Editing a minibinder against an XRE family regulator

The target is an XRE family transcriptional regulator from Ammonifex degensii.

Target sequence: MKLTRLKLLRLRRGLTCAEVARKLGYQRTYLSAIENGSVRAGEALRKTLAHFFACGEHELFDESGYARPE

Starting design: SKRRKRLKRLIKKDEKAINIVKEKYKDNKEIVNQLEDYLQLLKKIFKLGEYDLLEKLMKKNAVASSFENDDGSFNEKAIKDFLEKLKSQ

Co-folded model of the target and the binder:
């Protein structure tokens, strides 16, 4: 999956995936898989990302915890 | 619009450069997929009308301006640097 709402928000902020992962304490490859919609995000990560980007969890993730496509 | 036309032309230049490199690395699925994913990202951002973001991304990666030397040979360092940047993005 190429472009998700999460990835677009990150790109708009001028942040690399590596920078966000470092700031939030996650591995870059894990965060990349989450943001591309390849891996389910757990509740803690969903809340952390929603807080970081100042938006609702449901704006970023579907009911199953996968990143919503743009 | 003048901006939209210019950006469409710049994407075509990047696409041309990317297709040449895809042929060089055609036996490496990871590299080919990375290059195609980048091109599709540019096209999606263009369709969304995110022109400021598109310009920033294209300027940062400098594909059309850096992959090919004036004589038509590959700038392998620039291609290598770009592929490394893609892994961090």
């Amino acid at each position: 999956m190429k472009l998700t709402r999460l990835k677009l928000l990150r790109l708009r902020r001028g942040l690399t995936c590596a920078e966000v992962a470092r700031k939030l304490g996650y591995q870059r490859t894990y965060l990349s898989a989450i943001e591309n919609g390849s891996v389910r995000a757990g509740e803690a990560l969903r809340k952390t990302l929603a807080h970081f980007f100042a938006c609702g969890e449901h704006e970023l993730f579907d009911e199953s915890g996968y990143a919503r496509p743009e | 619009s003048k901006r939209r036309k210019r950006l469409k032309r710049l994407i075509k230049k990047d696409e041309k450069a990317i297709n040449i490199v895809k042929e060089k690395y055609k036996d490496n699925k990871e590299i080919v997929n990375q290059l195609e994913d980048y091109l599709q990202l540019l096209k999606k951002i263009f369709k969304l009308g995110e022109y400021d973001l598109l310009e920033k991304l294209m300027k940062k990666n400098a594909v059309a301006s850096s992959f090919e030397n004036d004589d038509g040979s590959f700038n392998e360092k620039a291609i290598k640097d770009f592929l490394e940047k893609l892994k961090s993005q």

All structures and effects here are computed, not measured, with each predicted complex scored at its binding interface.

Trial 1 makes the edit K44Q in the binder's second helix, and the predicted effect is positive. With Lys44, the starting design has no reliable placement on the target. With Gln44 it settles against the target's N-terminal loop, where the glutamine hydrogen bonds to the backbone of Met1 and Leu3 and rests against Lys2 and Leu3. A neutral amide can both donate and accept hydrogen bonds, which plausibly suits exposed backbone, whereas a lysine would bring positive charge close to the target's Lys2. This variant becomes the template, the best design so far, on which further edits are made and against which they are compared.

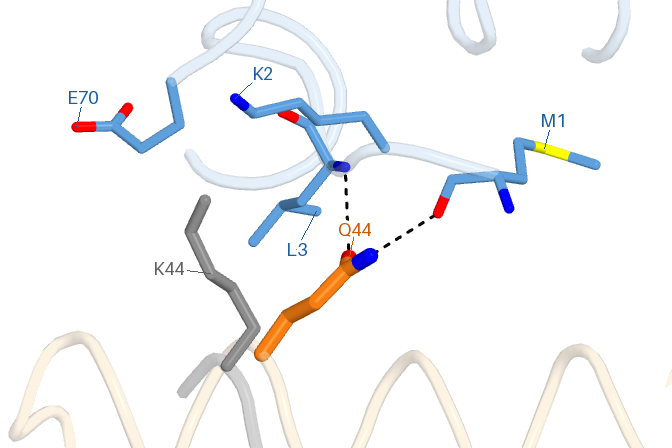
K44Q beside the target's Met1, Lys2, Leu3 and Glu70, with the old side chain in gray, the new one in orange and target residues in blue. Throughout, dashed lines are the polar contacts of just the one model drawn; only those that persist from model to model count as bonds in the text.

Trial 2 is S88E, near the end of the binder's fourth helix, and it scores above the template. Ser88 makes backbone-to-backbone hydrogen bonds with the target's Cys17 and Ala18. Glu88 keeps them and also packs against Ala18, while the binder's Leu41 picks up contact with the target's Lys7. The longer side chain offers more surface, and its negative charge may suit the nearby Arg28 of the target, although no salt bridge appears. Glu88 joins the template.

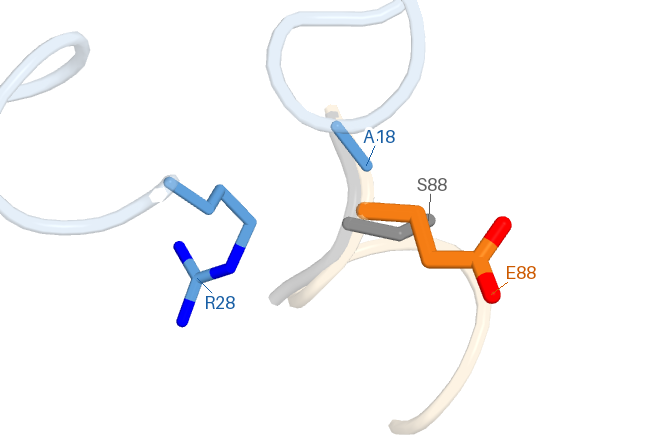
S88E with the target's Ala18 and Arg28.

Trial 3, E88K, reverses the charge at that position and gives a poorer predicted binder. Lys88 retains the backbone hydrogen bond with the target's Ala18 but loses the one with Cys17, along with the packing on Ala18. The binder's Leu41 also slips away from Lys7. Lysine has ample length to reach the same surface, so a reasonable inference is that positive charge is unwelcome near Arg28. The template keeps Glu88.

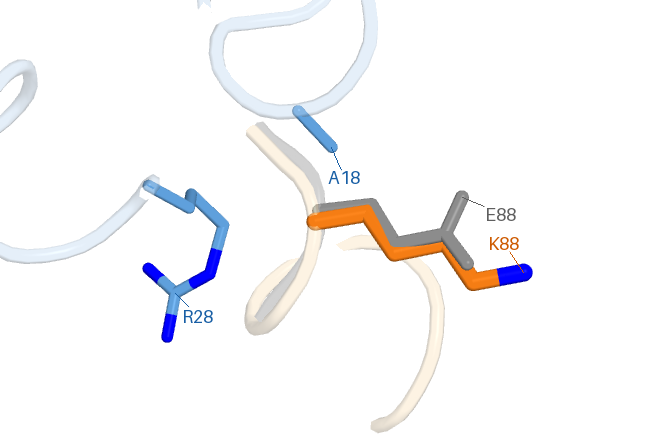
E88K with the target's Ala18 and Arg28.

Trial 4 introduces L48A in the binder's second helix. The variant underperforms in silico. Leu48 lies against Glu70, the last residue of the target sequence, whereas Ala48 makes no lasting contact with the target. A lone methyl group is probably too short to span the gap that the leucine fills, and Leu48 stays.

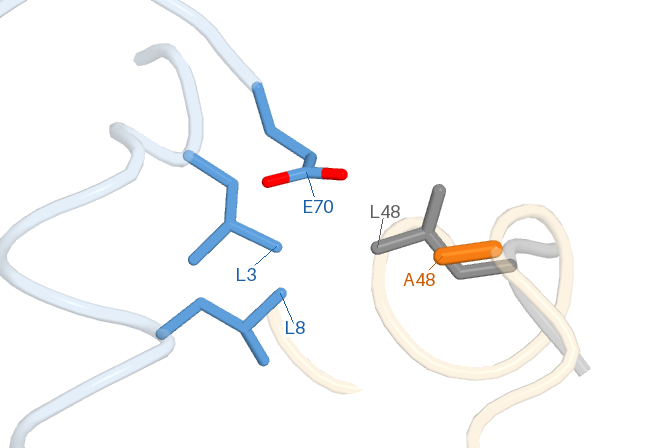
L48A with the target's Leu3, Leu8 and Glu70.

Trial 5 combines Q40Y, in the second helix, with Q89Y, at the binder's C-terminus, and the predicted effect is strongly negative. Tyr40 does what Gln40 does, packing on the target's Met1 and hydrogen bonding to its backbone. Tyr89 keeps the bond from its own backbone to the target's Arg10 but gives up the backbone pairing with Cys17, and it leans on Thr16. The binder's Glu88 also meets Thr16, and Leu41 loses Lys7. The ring may be pushing the binder's tail out of position, but the loss cannot be assigned to either tyrosine alone. Neither is kept.

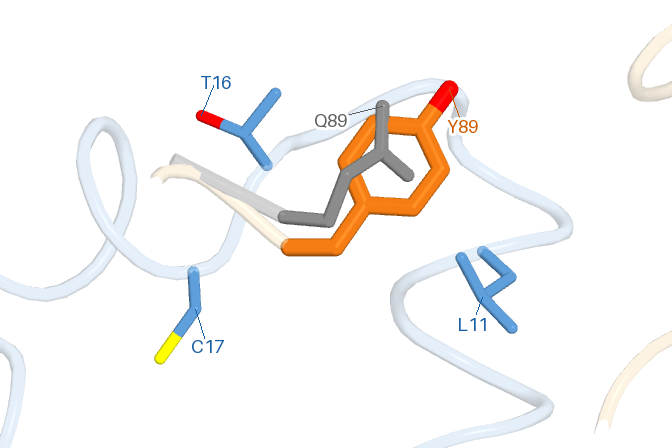
Q89Y with the target's Leu11, Thr16 and Cys17.

Trial 6 pairs E50D, in the loop between the binder's second and third helices, with D81E, in the fourth helix. The result is a better predicted binder. Asp50 forms the same salt bridge to the target's Arg12 as Glu50, and position 81 has no sustained target contact with either residue. Elsewhere the binder's Leu48 gains packing on the target's Leu8, while Gln44 loses its hydrogen bond to the Leu3 backbone. The shorter aspartate might draw the loop closer, and glutamate generally favors a helix more than aspartate does. Either could matter, since the edits are not tested separately. Both enter the template.

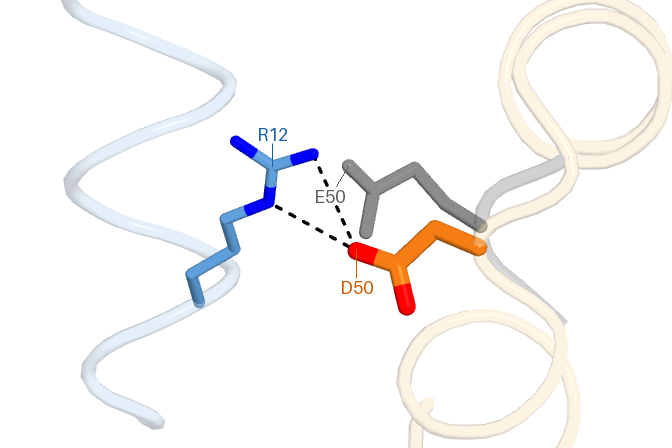
E50D with the target's Arg12.

In trial 7, N33K in the binder's second helix scores level with the template. Asn33 makes no regular contact with the target, and the longer Lys33 only grazes Met1. The position appears to lie at the fringe of the interface, where extra reach and charge make little difference. The edit is not carried forward.

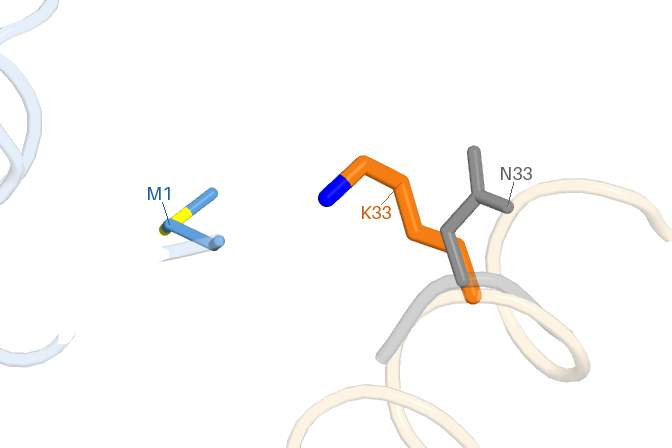
N33K with the target's Met1.

Trial 8 changes the binder's last two residues, E88Y and Q89L, and scores below the template. Tyr88 packs on the target's Ala18 and Arg28 but lacks the backbone hydrogen bonds that Glu88 makes with Cys17 and Ala18. Leu89 holds on to Arg10 through its backbone and loses the pairing with Cys17. The binder's Gln44 regains its bond to the Leu3 backbone. The tail thus trades polar contacts and a negative charge for greasier side chains, apparently a poor exchange here, though the share of each edit is unknown. The template is unchanged.

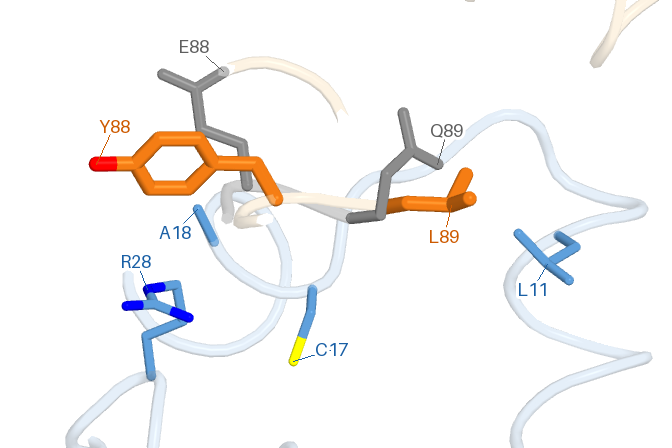
E88Y and Q89L with the target's Leu11, Cys17, Ala18 and Arg28.

Trial 9 places aspartate at two binder positions, Q40D and E88D, and the predicted effect is neutral. Asp40 still hydrogen bonds to the backbone of the target's Met1 but no longer packs on that residue. Asp88 merely brushes Thr16 and Cys17, without the backbone bonds or Ala18 packing of Glu88. Meanwhile the binder's Gln44 adds contact with Lys2 and a bond to the Leu3 backbone. These gains may offset the losses, or the negative charge retained at position 88 may count for more than its exact contacts. Either way, losing the tail's backbone bonds is not always costly. Neither edit is adopted.

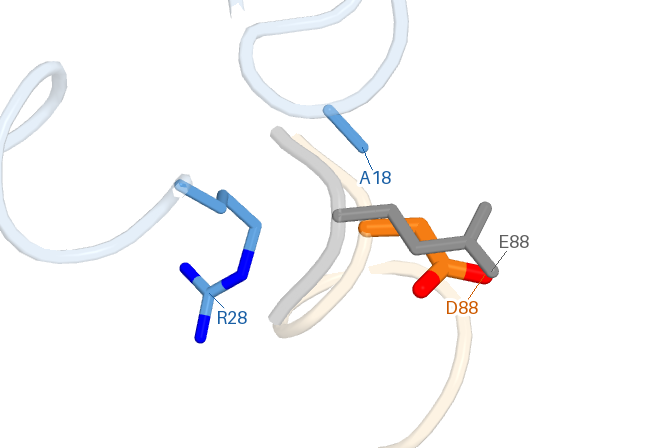
E88D with the target's Ala18 and Arg28.

Trial 10 joins L57H, in the binder's third helix, to K87P, in the fourth. This variant falls far below the template in silico. The contacts do little to explain it: His57 skims the target's Leu11 just as Leu57 does, Pro87 keeps the backbone hydrogen bond that Lys87 makes to Arg28, and the binder's Gln44 gains contact with Lys2. Proline lacks the amide hydrogen used in helical bonding, and histidine is more polar than leucine, so either might unsettle the binder's own structure. Both are dropped.

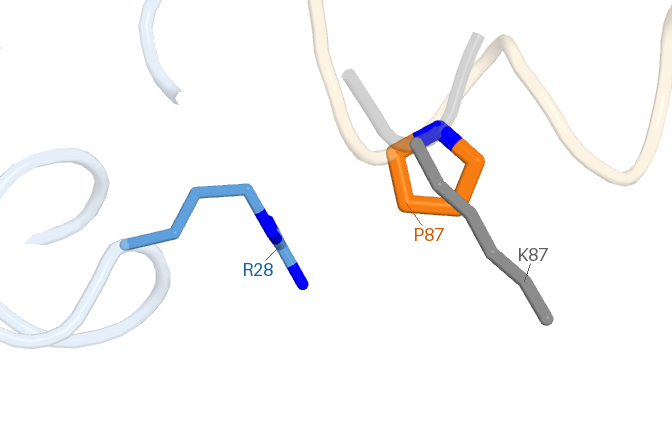
K87P with the target's Arg28.

Trial 11 is S73T, in a binder loop, and it leaves predicted binding about the same. Neither serine nor threonine stays in touch with the target, so the added methyl group has nothing there to engage. The binder's Asp37 comes to rest on the target's Met1, with no evident benefit. The template retains Ser73.

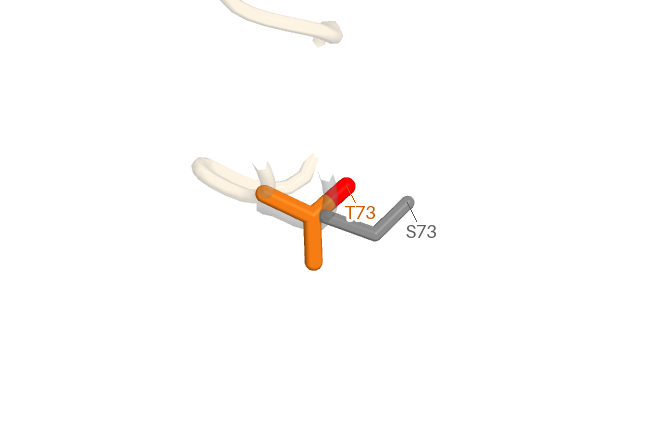
S73T, with no target residue near enough to be drawn.

Trial 12 makes the single edit Q89F at the binder's C-terminus, and the predicted effect is negative. Phe89 preserves the backbone hydrogen bonds of Gln89, to the target's Arg10 and Cys17, and adds packing on Leu11, so the contacts do not account for the drop. Tyrosine and leucine here also belong to lower-scoring variants, each with a second edit. Together these results suggest that the end of the chain is better served by a polar side chain than by a large hydrophobic one. Gln89 remains.

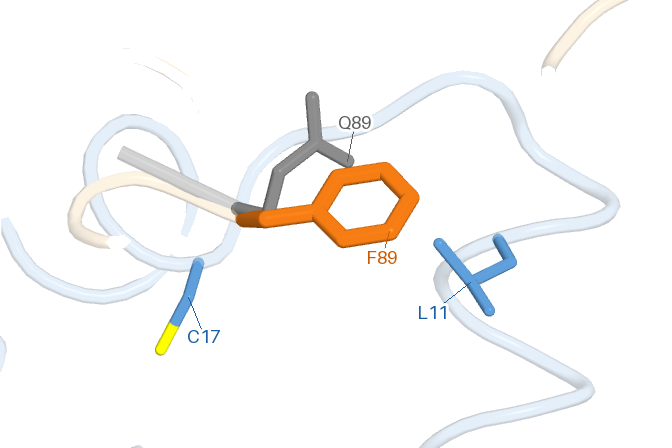
Q89F with the target's Leu11 and Cys17.

With Q44V in the second helix, trial 13 produces a much poorer predicted binder. Val44 still packs on the target's Leu3, but its hydrocarbon side chain cannot make the hydrogen bond that Gln44 makes to the Met1 backbone. The neighbors loosen too, as the binder's Gln40 loses its packing on Met1 and Leu48 loses Leu8. The glutamine's reach and polar tip seem to help seat this whole stretch of helix, and valine is also a weaker helix former. The edit is discarded.

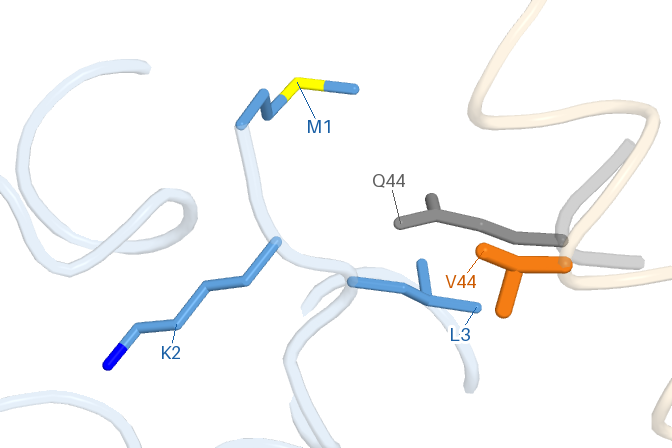
Q44V with the target's Met1, Lys2 and Leu3.

Trial 14 combines D37V, in the binder's second helix, with L53Y, in the third, and underperforms by a wide margin in silico. In the template, Asp37 has only glancing contact with the target's Met1, while Leu53 packs against Leu11 and Arg12. The variant has no dependable pose, so its new contacts cannot be described. A tyrosine too bulky for the leucine's place is a plausible cause, but the valine may contribute. Neither edit goes forward.

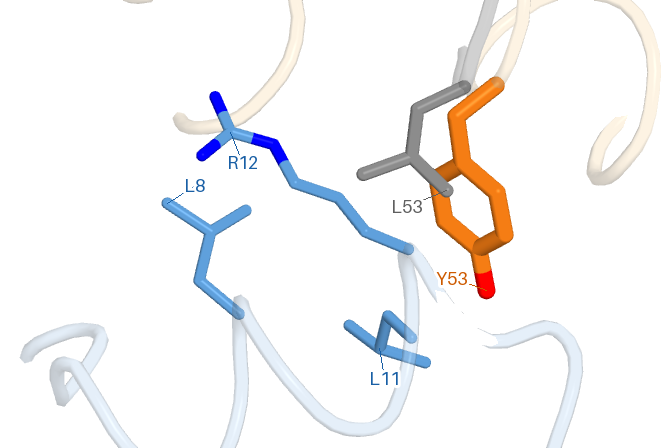
L53Y, with the variant laid onto the earlier design's pose, beside the target's Leu8, Leu11 and Arg12.

Trial 15 puts tryptophan in the second helix, Q44W, and scores below the template. Trp44 spreads across the target's Met1, Lys2 and Leu3 but does not reproduce the glutamine's hydrogen bond to the Met1 backbone. The binder's Gln40 loses both its hydrogen bond and its packing at Met1, although Asp37 now touches that residue. Broader coverage may be why the loss is smaller than with valine, yet it does not appear to replace well-placed polar contacts. Gln44 is retained.

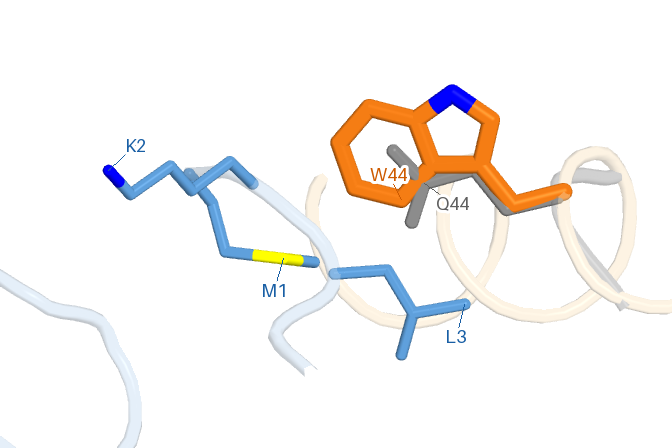
Q44W with the target's Met1, Lys2 and Leu3.

Trial 16 makes L57F in the third helix and E88R in the fourth, and the pair has a negative predicted effect. Phe57 packs on the target's Leu11, which Leu57 hardly reaches. Arg88 matches Glu88 in its backbone bonds to Cys17 and Ala18 and its packing on Ala18. With no contact lost, the positive charge near the target's Arg28 is a likely suspect, in line with the lysine in trial 3, though a cost from Phe57 cannot be excluded. The template stands.

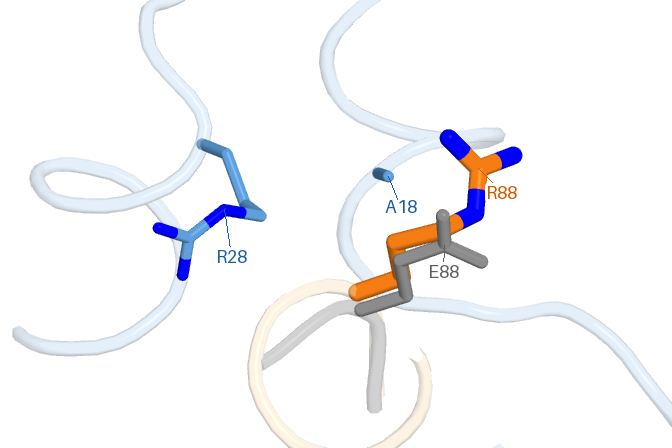
E88R with the target's Ala18 and Arg28.

Trial 17, L53K in the binder's third helix, scores far below the template. The packing of Leu53 on the target's Leu11 and Arg12 gives way to a complex with no trustworthy pose. Lysine would set a positive charge against a hydrophobic leucine and beside a positive arginine, which probably disfavors this arrangement. Because the edit is made alone, it shows that the prediction is very sensitive to position 53. Leu53 stays.

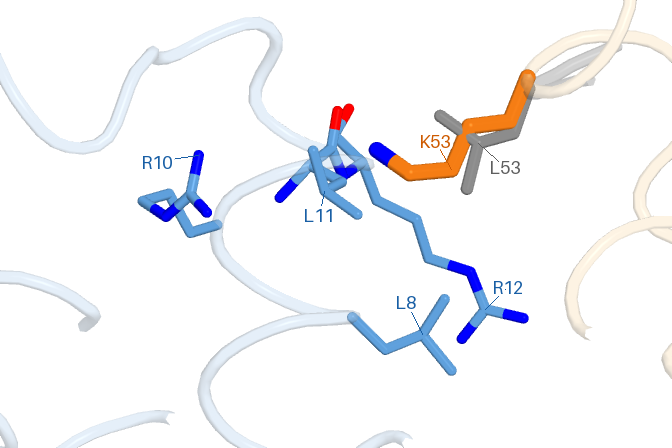
L53K, with the variant laid onto the earlier design's pose, beside the target's Leu8, Arg10, Leu11 and Arg12.

Trial 18 removes two of the binder's acids with D37A and D50Q, and the variant is a far poorer predicted binder. Ala37 gives up the faint contact of Asp37 with the target's Met1. The uncharged Gln50 cannot form the salt bridge of Asp50 and scarcely meets Arg12. The binder's Gln40 also lets go of Met1 and Leu48 of Leu8, while Gln44 gains contact with Lys2 and the Leu3 backbone. The missing salt bridge is the most direct explanation, but it is not isolated, and both variants that replace Asp37 fare badly. Both edits are rejected.

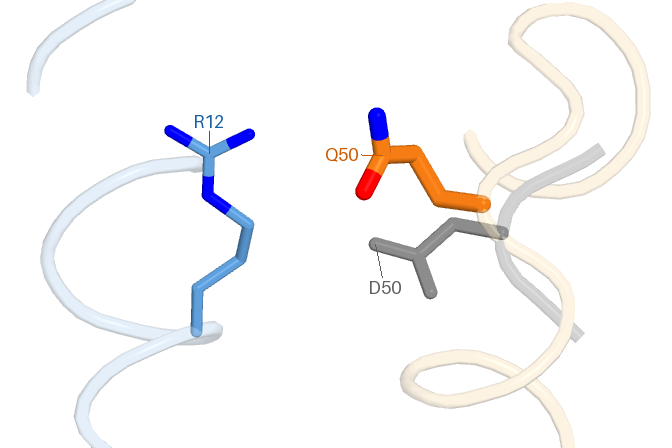
D50Q with the target's Arg12.

Trial 19 is L48F in the second helix, and its predicted effect is sharply negative. Phe48 touches the same target residues as Leu48, namely Leu8 and Glu70. Further along the helix, the binder's Gln40 loses its packing on Met1 and Asp37 gains some. These modest changes do not fully explain so large a drop, but a rigid ring may fit the space badly and shift the helix. With alanine also scoring below leucine, the site seems to call for an intermediate size. Leu48 is kept.

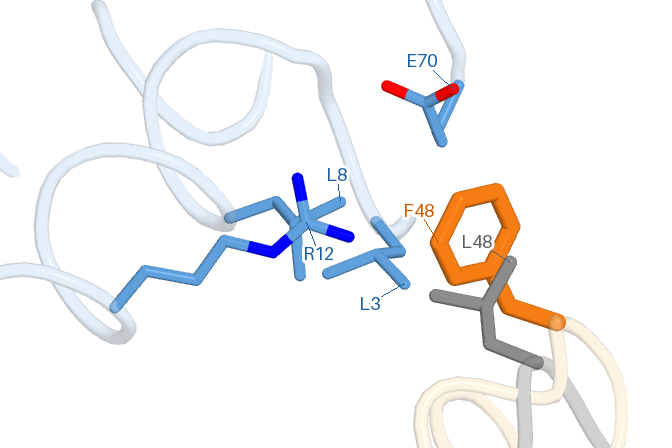
L48F with the target's Leu3, Leu8, Arg12 and Glu70.

The best design overall is the template from trial 6, which carries K44Q, S88E, E50D and D81E. It scores far above the starting design and has a confidently predicted interface.

Final design: SKRRKRLKRLIKKDEKAINIVKEKYKDNKEIVNQLEDYLQLLKQIFKLGDYDLLEKLMKKNAVASSFENDDGSFNEKAIKEFLEKLKEQ

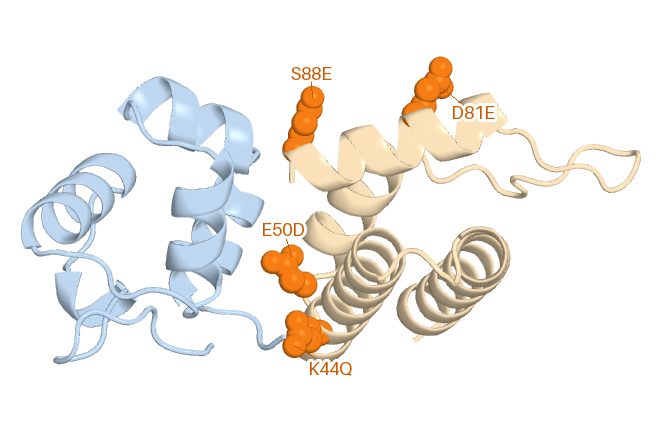
The whole final complex, with the target in pale blue, the binder in pale orange and the side chains that differ from the start as orange spheres.

The predictions favor a binder that meets the target's N-terminal loop with polar side chains. Glutamine at binder position 44 hydrogen bonds to the Met1 backbone and packs on Leu3, and it outperforms lysine, valine and tryptophan. Gln40 supports it at Met1. Along the target helix bearing Leu8, Leu11 and Arg12, the predictions favor medium-sized aliphatic side chains, with the binder's Leu41 on Leu11, Leu48 on Leu8 and the terminal Glu70, and Leu53 on Leu11 and Arg12. An acid at binder position 50, aspartate in the best design, pairs with Arg12.

At the binder's C-terminus, the backbone of Lys87, Glu88 and Gln89 hydrogen bonds to the target's Arg28, Ala18, Cys17 and Arg10. The favored side chains here are an acid at 88 and the polar glutamine at 89. The predictions argue against positive charge at 53 or 88, against either alanine or phenylalanine at 48, and against a large hydrophobic residue at 89. On the weaker evidence of paired edits, they also discourage tyrosine at 53, proline at 87 and removal of the acid at 50. Added bulk often brings new contacts with this target without improving predicted binding, while a close fit and suitable charge appear to matter more.